# Nanobody variants against a bacterial DUF2797 domain-containing protein

Target sequence: MIQGTLNKMKVEQGEKIQYSLYLNDQLINMNERIGSSFTMELTGAIFCLKCNSRTKTSFNQGFCYKCFLSAPECSQCIIKPELCEAHLGKGRDPQWEQDHHNQPHYVYLAASDAVKVGVTRDTQVPTRWIDQGASSAIIFAETPNRYEAGKIEVALKSFFTDKTNWRNMLKNQVDDSIDLISEKWNLETQLPREITDFITDDEEVHTFNYPVLSYPGQVNSISLEKVIRFTKVLVGIKGQYLIFEDGSVINLRKYGGYQVIIG

Starting nanobody, numbered sequentially along the chain: QLQLQESGPGLVKPSETLSLTCTVSGGEVDSNEAEWGWIRQPPGKGLEWIGHIDDDTETDYNPSLENRVTISVDTSKNQFSLKLSSVTAADTAVYYCARFDFDDFRVSHRGQGTLVTVSS

Modelled complex:
């Protein structure tokens, strides 16, 4: 039995994605737990992942309210991304905005049951794609700041429906007909020059192999706050979800900051 | 083509309940990787997060408002709503409904906003 405060799992790419679970200073190899009985129990304590203070509620997947409000990470760009003005020296904390939002960003396409467009800083791939449970991804554009990336994202979203679904992702309902290279260049022909100037020549398709013994036909999310404790056979890990033999799943990102006991 | 549209009264009397609805089109309110919520901007002030609700109907609220706020989802109408009770003039603001990306708490889509005035 190991006790600690949950954070999202560490991911490392390999032939299969390698998952490790942090519980404070303890690192647990989660791939080794696949095929075995797994127990998780809430202690009732929650701690802020930023300041380590005990809190009653975990905001933004791991923060106490004070850190959630006062952190420059919670800027207007988080609430109104198309209005990010870091490139103009504006924002709640201009130095933080300069360091984080006035930096190169990628606009990407990620595939699973459908294609999803997203924006991330260039340093956050491939972890961002793995955390989303993407089967494959391609860089679409590179921009000097978040504002330009946000404009491209808005334009691209007009070509995609919001069809991606964590239940479909966890059932491994992958649309094998998706050709991300073709999608990228087809979109280029439909976009104005202001956007196409940022499109990269990169045709590298990143693919991800998740350690799942069997995918469920039906998926039911565990509400850890309601059950408090469960014991189930772990059969796989995809994205930040644990997948159990009976088709139940739990998203560990949802419980950032919660103190748990794992067996 | 996901779109969000606020609806509700633009004028609310003090001590009454402010009630707004957000209609989602071009997508589904119970889709994954999303939280649905409300932000507001009082005149001359910055944006204030009110709260959000996820696809499992779990809510997070701004602690300064939590005793007065309720956010709910109606999947049959593809809508989510805000109720803010016991309003005062301090609650006068432009109210926006929004879709937040679960992964980084980023607003992916936002309504046009609706001004709600609290006045006798």
């Amino acid at each position: 039995m190991i006790q600690g405060t949950l954070n999202k799992m560490k991911v490392e790419q390999g032939e299969k994605i390698q998952y490790s679970l942090y519980l404070n200073d303890q690192l647990i190899n989660m791939n080794e737990r696949i095929g075995s009985s797994f127990t998780m129990e809430l202690t009732g304590a929650i701690f802020c992942l930023k300041c380590n203070s005990r809190t009653k509620t975990s905001f933004n997947q791991g923060f106490c309210y004070k850190c959630f409000l006062s952190a420059p990470e919670c800027s207007q760009c988080i609430i109104k991304p198309e209005l990010c003005e870091a490139h103009l020296g504006k924002g709640r904390d201009p130095q933080w905005e300069q360091d984080h939002h006035n930096q190169p960003h990628y606009v990407y396409l990620a595939a699973s049951d459908a294609v999803k467009v997203g924006v991330t800083r260039d340093t956050q791939v491939p972890t961002r794609w793995i955390d989303q449970g993407a089967s494959s991804a391609i860089i679409f554009a590179e921009t000097p700041n978040r504002y330009e990336a946000g404009k491209i994202e808005v334009a691209l979203k007009s070509f995609f429906t919001d069809k991606t679904n964590w239940r479909n992702m966890l059932k491994n309902q992958v649309d094998d007909s998706i050709d991300l290279i073709s999608e990228k260049w087809n979109l280029e022909t439909q976009l104005p020059r202001e956007i196409t100037d940022f499109i990269t020549d990169d045709e590298e398709v990143h693919t991800f192999n998740y350690p799942v013994l069997s995918y469920p036909g039906q998926v039911n999310s565990i509400s850890l706050e309601k059950v408090i404790r469960f014991t189930k056979v772990l059969v796989g890990i995809k994205g930040q979800y644990l997948i159990f033999e009976d088709g139940s799943v739990i998203n560990l990102r949802k419980y950032g900051g919660y103190q748990v006991i794992i067996g | 083509q996901l779109q969000l549209q606020e609806s509700g009264p633009g004028l609310v009397k003090p001590s009454e309940t402010l009630s707004l609805t957000c209609t989602v089109s071009g997508g589904e309110v119970d889709s994954n990787e999303a939280e649905w919520g409300w932000i507001r901007q009082p005149p001359g002030k910055g944006l204030e997060w009110i709260g959000h609700i996820d696809d499992d109907t779990e809510t997070d609220y701004n602690p300064s408002l939590e005793n007065r706020v309720t956010i709910s989802v109606d999947t049959s109408k593809n809508q989510f709503s805000l109720k803010l009770s016991s309003v005062t003039a301090a609650d006068t603001a432009v109210y926006y409904c929004a879709r937040f990306d679960f992964d980084d708490f980023r607003v992916s889509h936002r309504g046009q906003g609706t001004l709600v005035t609290v006045s006798s």

All structures and outcomes here are computed predictions, and none has been measured.

## The CDR loops at target W166, R253 and K254

What does D55→Y do in the binder's CDR2?

Prediction: The mutant ranks far better than the start and becomes the reference. D55 hydrogen-bonds to target W166, whereas tyrosine packs against that tryptophan and hydrogen-bonds to target Y241. A ring with a polar tip probably suits this aromatic patch. The pose also shifts, and binder D30 gains a salt bridge to target R167.

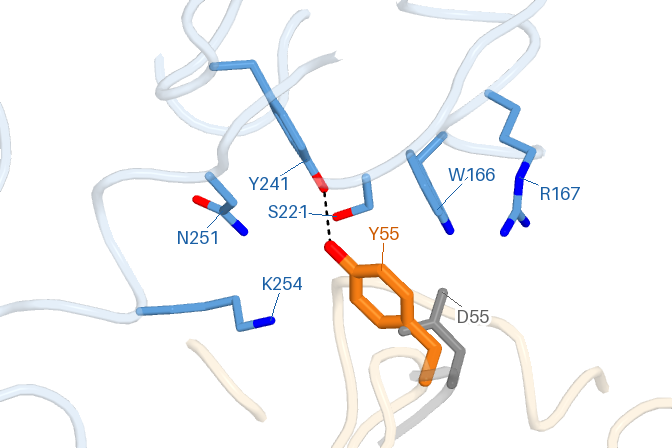
D55→Y near target W166 and Y241, with the old side chain gray, the new one orange and target residues blue. In every panel, a dashed line is a polar contact in that particular model; a bond that most other predictions lack is treated as absent in the text.

How does N32→M/D103→Q fare?

Prediction: It ranks far worse than the reference. In CDR1, M32 gains packing but gives up a hydrogen bond to target Y241. In CDR3, Q103 replaces a salt bridge to target R253 with a backbone hydrogen bond. Either polar loss could matter, as could the hydrogen bonds that CDR2 also loses.

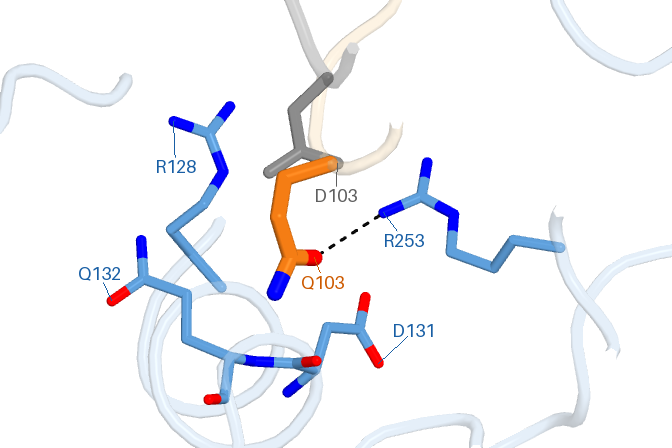
D103→Q among target R128, D131, Q132 and R253.

What if CDR3 gains a hydroxyl through F102→Y?

Prediction: The change is computed to be unfavorable. The ring still lies against target Q61 and R253, but the packing on target K254 and the backbone hydrogen bond to Q61 disappear. CDR2 also loses its hydrogen bonds to target K226, suggesting a disturbance beyond one loop.

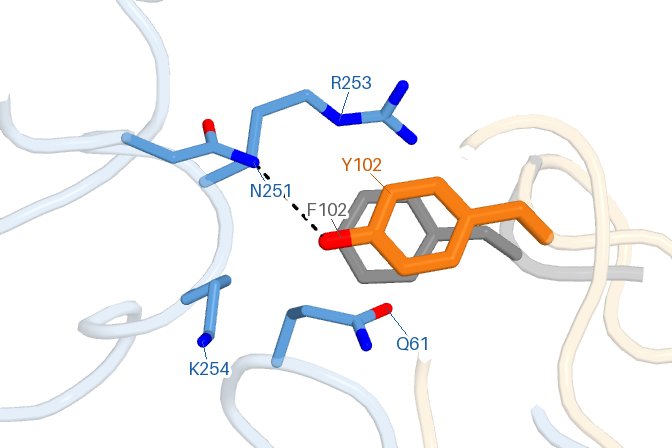
F102→Y beside target Q61, R253 and K254.

What follows from E58→S in CDR2?

Prediction: Predicted affinity is lower. E58 hydrogen-bonds to target S223 and Y255 and forms a salt bridge with target K254. Serine makes only a hydrogen bond to K254, probably lacking the reach and charge to hold this network together.

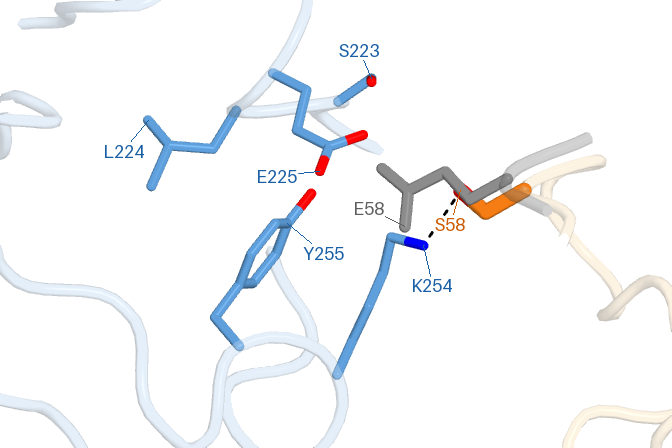
E58→S near target S223, K254 and Y255.

How does E58→D/D60→Q/F102→Y compare?

Prediction: The combination is predicted to be neutral, and the reference stays. D58 loses target Y255 but pairs with target K226 and K254, while Q60 adds a hydrogen bond to the backbone of target S58. Y102 here keeps the contacts of phenylalanine. The other changes may offset the cost it has alone.

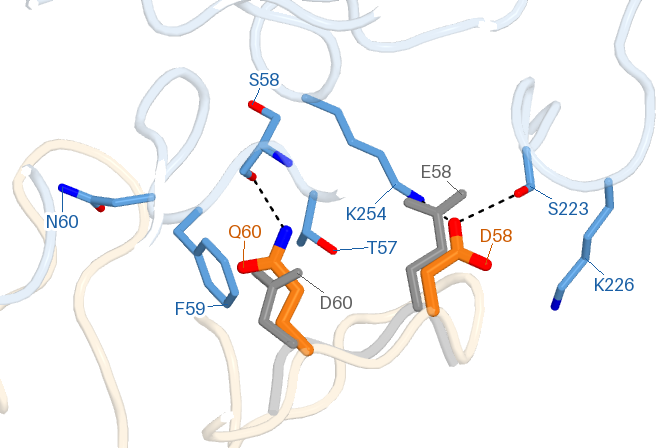
E58→D/D60→Q with target S58, F59, K226 and K254.

## CDR1, CDR2 and their neighbors at target F59, Q61 and K226

What does E35→Y/T57→E bring?

Prediction: It ranks better, and both changes are carried forward. In CDR1, E35 has no steady partner, whereas Y35 hydrogen-bonds to target Q61. In CDR2, E57 turns a hydrogen bond with target K226 into a salt bridge. This mutant alone cannot separate the two contributions.

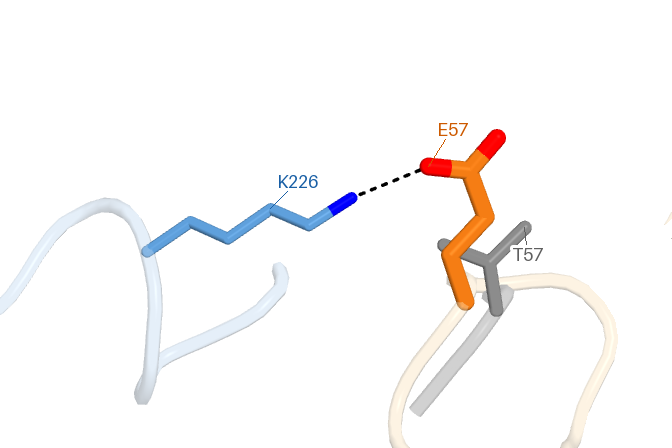
T57→E beside target K226.

What happens with D30→K/Y55→F?

Prediction: The pair is predicted to be strongly deleterious. The binder cannot be placed reliably on the target, so its new contacts are unknown. Lysine reverses a charge that pairs with target R167, and phenylalanine removes the hydroxyl from the ring lying on target W166. Either could contribute.

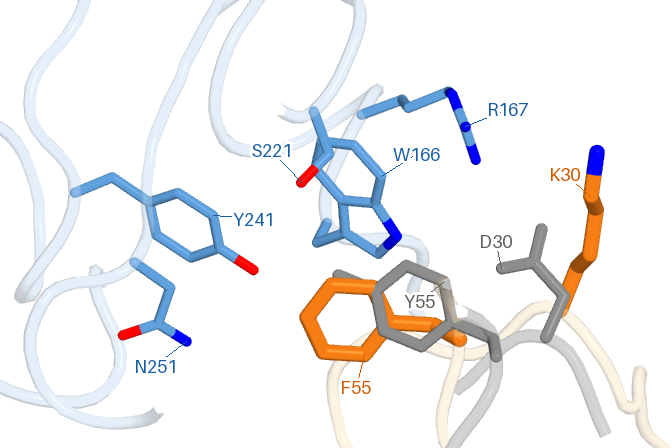
D30→K/Y55→F with target W166, R167 and Y241.

What is the effect of D60→A in CDR2?

Prediction: Predicted affinity is higher, and A60 joins the reference. Both residues rest against target F59, so the likely benefit is removing a charge from beside a hydrophobic ring. Nearby, binder D56 gains packing on target S223, and binder E58 a hydrogen bond to the backbone of target E225.

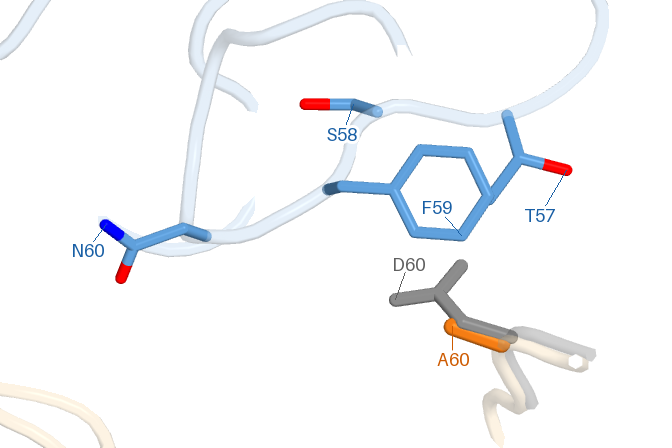
D60→A alongside target T57, S58, F59 and N60.

Where does S31→Q/E58→W rank?

Prediction: It ranks worse than the reference. Q31 gains a hydrogen bond to the backbone of target T164. W58 bonds to target Y258 but abandons the network with target S223, K254 and Y255, and binder Y55 loses its bond to target Y241. The new contacts apparently fail to compensate.

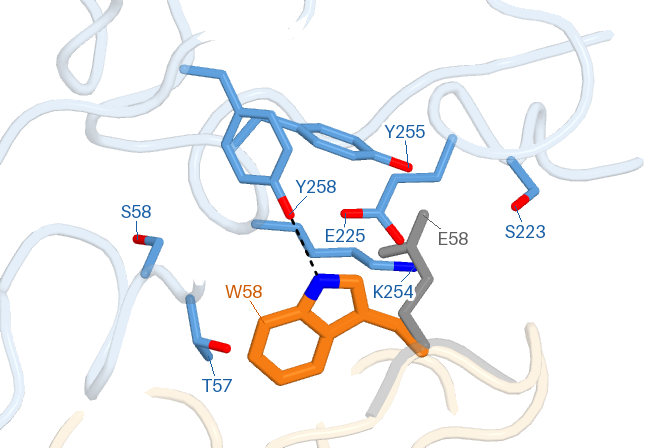
E58→W among target S223, K254, Y255 and Y258.

What comes of Y35→H/F102→S/V107→F?

Prediction: Predicted affinity is far lower. H35 loses the hydrogen bond to target Q61, and S102 only grazes Q61, giving up the ring's packing there and on target R253 and K254. F107 meets target K80 in a shifted pose. Weakening both contacts with Q61 is a plausible cause, though no change is isolated.

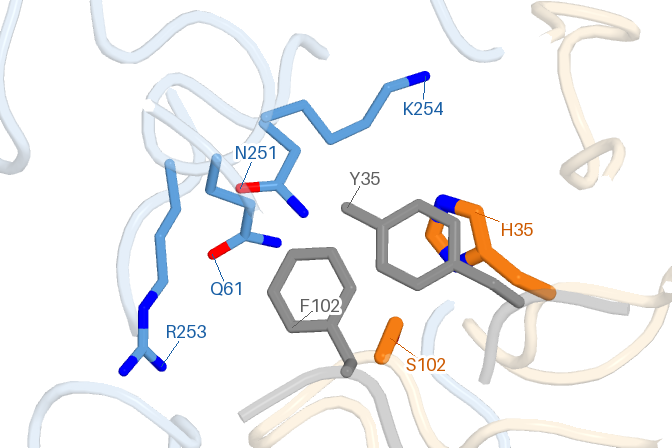
Y35→H/F102→S near target Q61, R253 and K254.

What if E57→G removes a CDR2 side chain?

Prediction: The mutant ranks about the same and is not kept. Glycine loses the salt bridge to target K226, which suggests that this bridge adds little and that Y35 may explain more of the earlier paired gain.

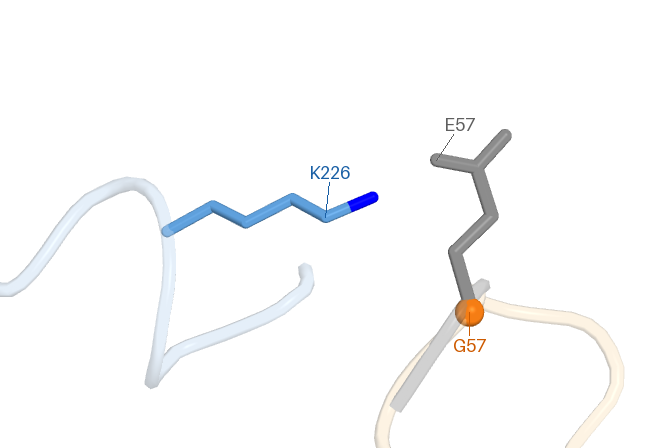
E57→G next to target K226.

How does E58→N/F105→D perform?

Prediction: It is computed to be highly unfavorable. N58 keeps the hydrogen bond to target S223 but loses target K254 and Y255. In CDR3, D105 still touches target N60 and adds a hydrogen bond to it, yet puts a charge where a hydrophobic ring sat. Binder Y35 also loses its bond to target Q61. Both changes may carry a cost.

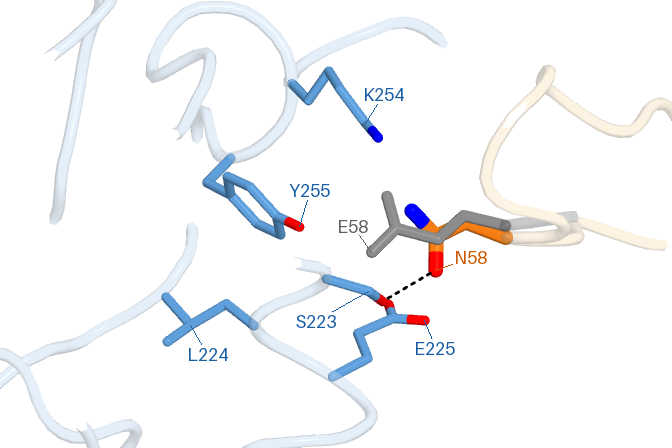
E58→N with target S223, K254 and Y255.

What about a shorter acid, E57→D?

Prediction: It is predicted to be neutral, so E57 stays. Aspartate preserves the salt bridge to target K226. Together with the glycine mutant, this points to a tolerant position.

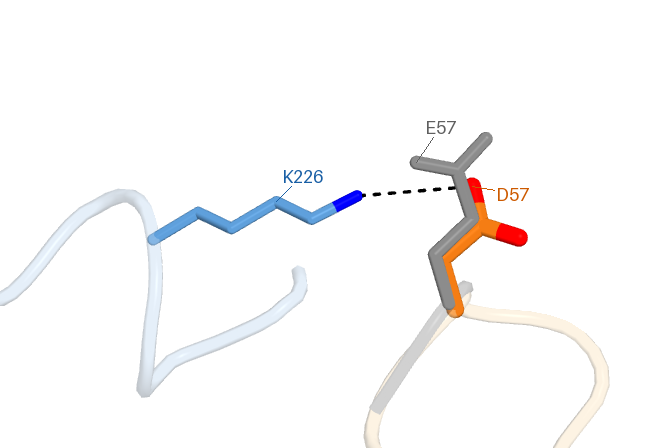
E57→D beside target K226.

## The loops around target W166 and R146

What does E33→W do in CDR1?

Prediction: Predicted affinity is essentially unchanged, and the reference stands. E33 forms a salt bridge with target K116 but sits near the like charge of target D162. Tryptophan instead packs against target Q132, N165, W166 and M169, while binder N32 loses its contacts with target W166 and Y241. Gains and losses seem to cancel.

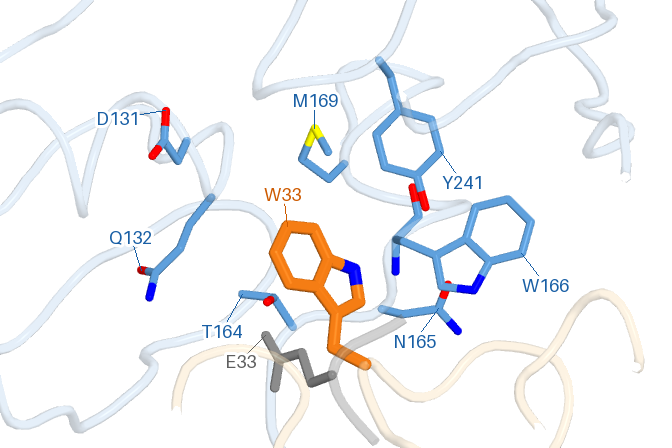
E33→W among target Q132, N165, W166 and M169.

And G26→N, at the beginning of CDR1?

Prediction: It ranks level with the reference and is not carried forward. Glycine only brushes target D162, and asparagine finds no lasting partner, as expected at the edge of an interface.

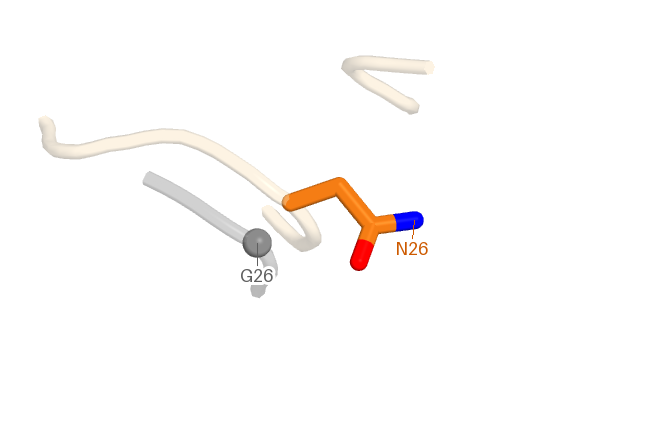
G26→N, with no target residue close enough to draw.

What results from Y55→V/E58→H/D104→Y?

Prediction: The mutant is predicted to be deleterious. V55 loses target W166 and Y241, and H58 retains only packing on target Y255. In CDR3, Y104 lies against target R146 in place of a salt bridge. Each change removes a polar interaction, so the cost may be shared.

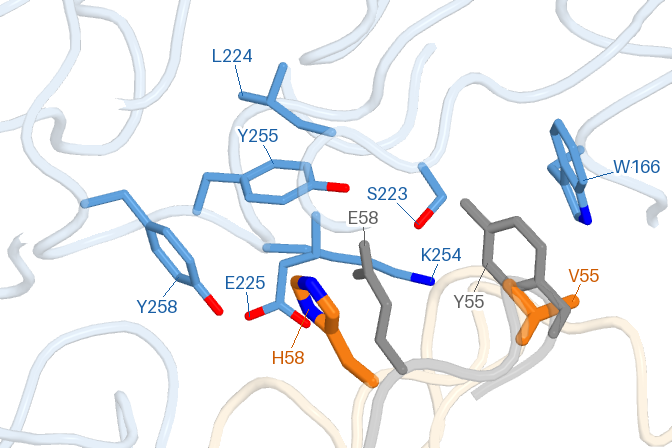
Y55→V/E58→H near target W166, K254 and Y255.

How does N32→W/R99→G/R106→W fare?

Prediction: It is computed to be favorable and becomes the reference. In CDR3, R106 pairs with target E153 but lies near the positive target residues R146 and K157, whereas W106 packs against target I78 and R146. Neither R99 nor G99 has a steady target contact. W32 leaves target W166 and Y241 for target K163 and N165. As the pose shifts, the backbone of binder D30 and S31 hydrogen-bonds to W166. Reduced repulsion and new packing may both help, but no single change can be credited.

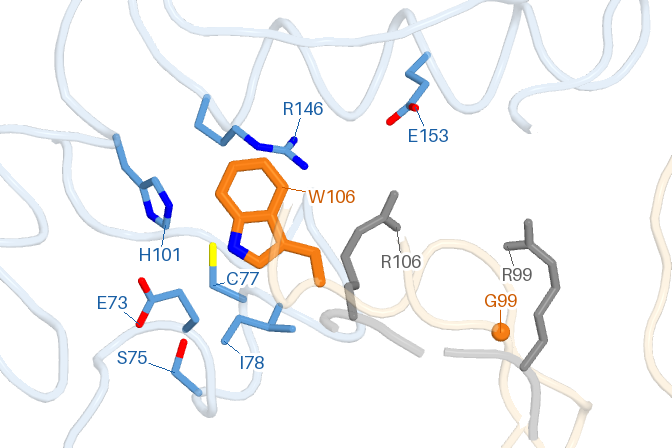
R99→G/R106→W with target I78, R146 and E153.

## The whole interface

The best design carries N32→W/E35→Y/D55→Y/T57→E/D60→A/R99→G/R106→W. It ranks far better than the start, and its interface is modelled with confidence.

Its sequence: QLQLQESGPGLVKPSETLSLTCTVSGGEVDSWEAYWGWIRQPPGKGLEWIGHIDYDEETAYNPSLENRVTISVDTSKNQFSLKLSSVTAADTAVYYCAGFDFDDFWVSHRGQGTLVTVSS

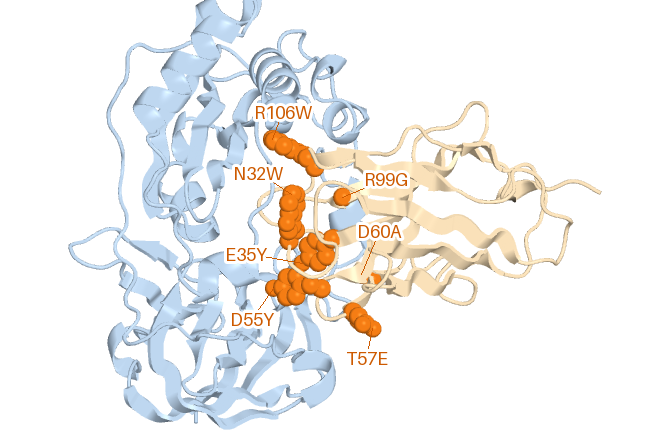
The final complex, with the target pale blue, the binder pale orange and side chains that differ from the start as orange spheres.

The predictions most clearly favor three features of the binder's CDR2: tyrosine at 55 against target W166 and Y241, glutamate at 58 linking target S223, K254 and Y255, and a small, uncharged alanine at 60 beside target F59. In CDR3, they prefer phenylalanine at 102, by target Q61 and K254.

With support only from combined changes, they also favor binder Y35 at target Q61, an acid at binder position 103 facing target R253, and aromatic rings at binder positions 32, 105 and 106. Binder positions 26, 33 and 57 tolerate the alternatives tried.

The predictions argue against removing the acid at binder position 58: every such mutant ranks worse, while aspartate is tolerated in one combination. They also discourage replacing binder Y55 or shrinking binder F102. Extra bulk is no general remedy, since it tends to fare poorly when the polar network around target K254 is lost.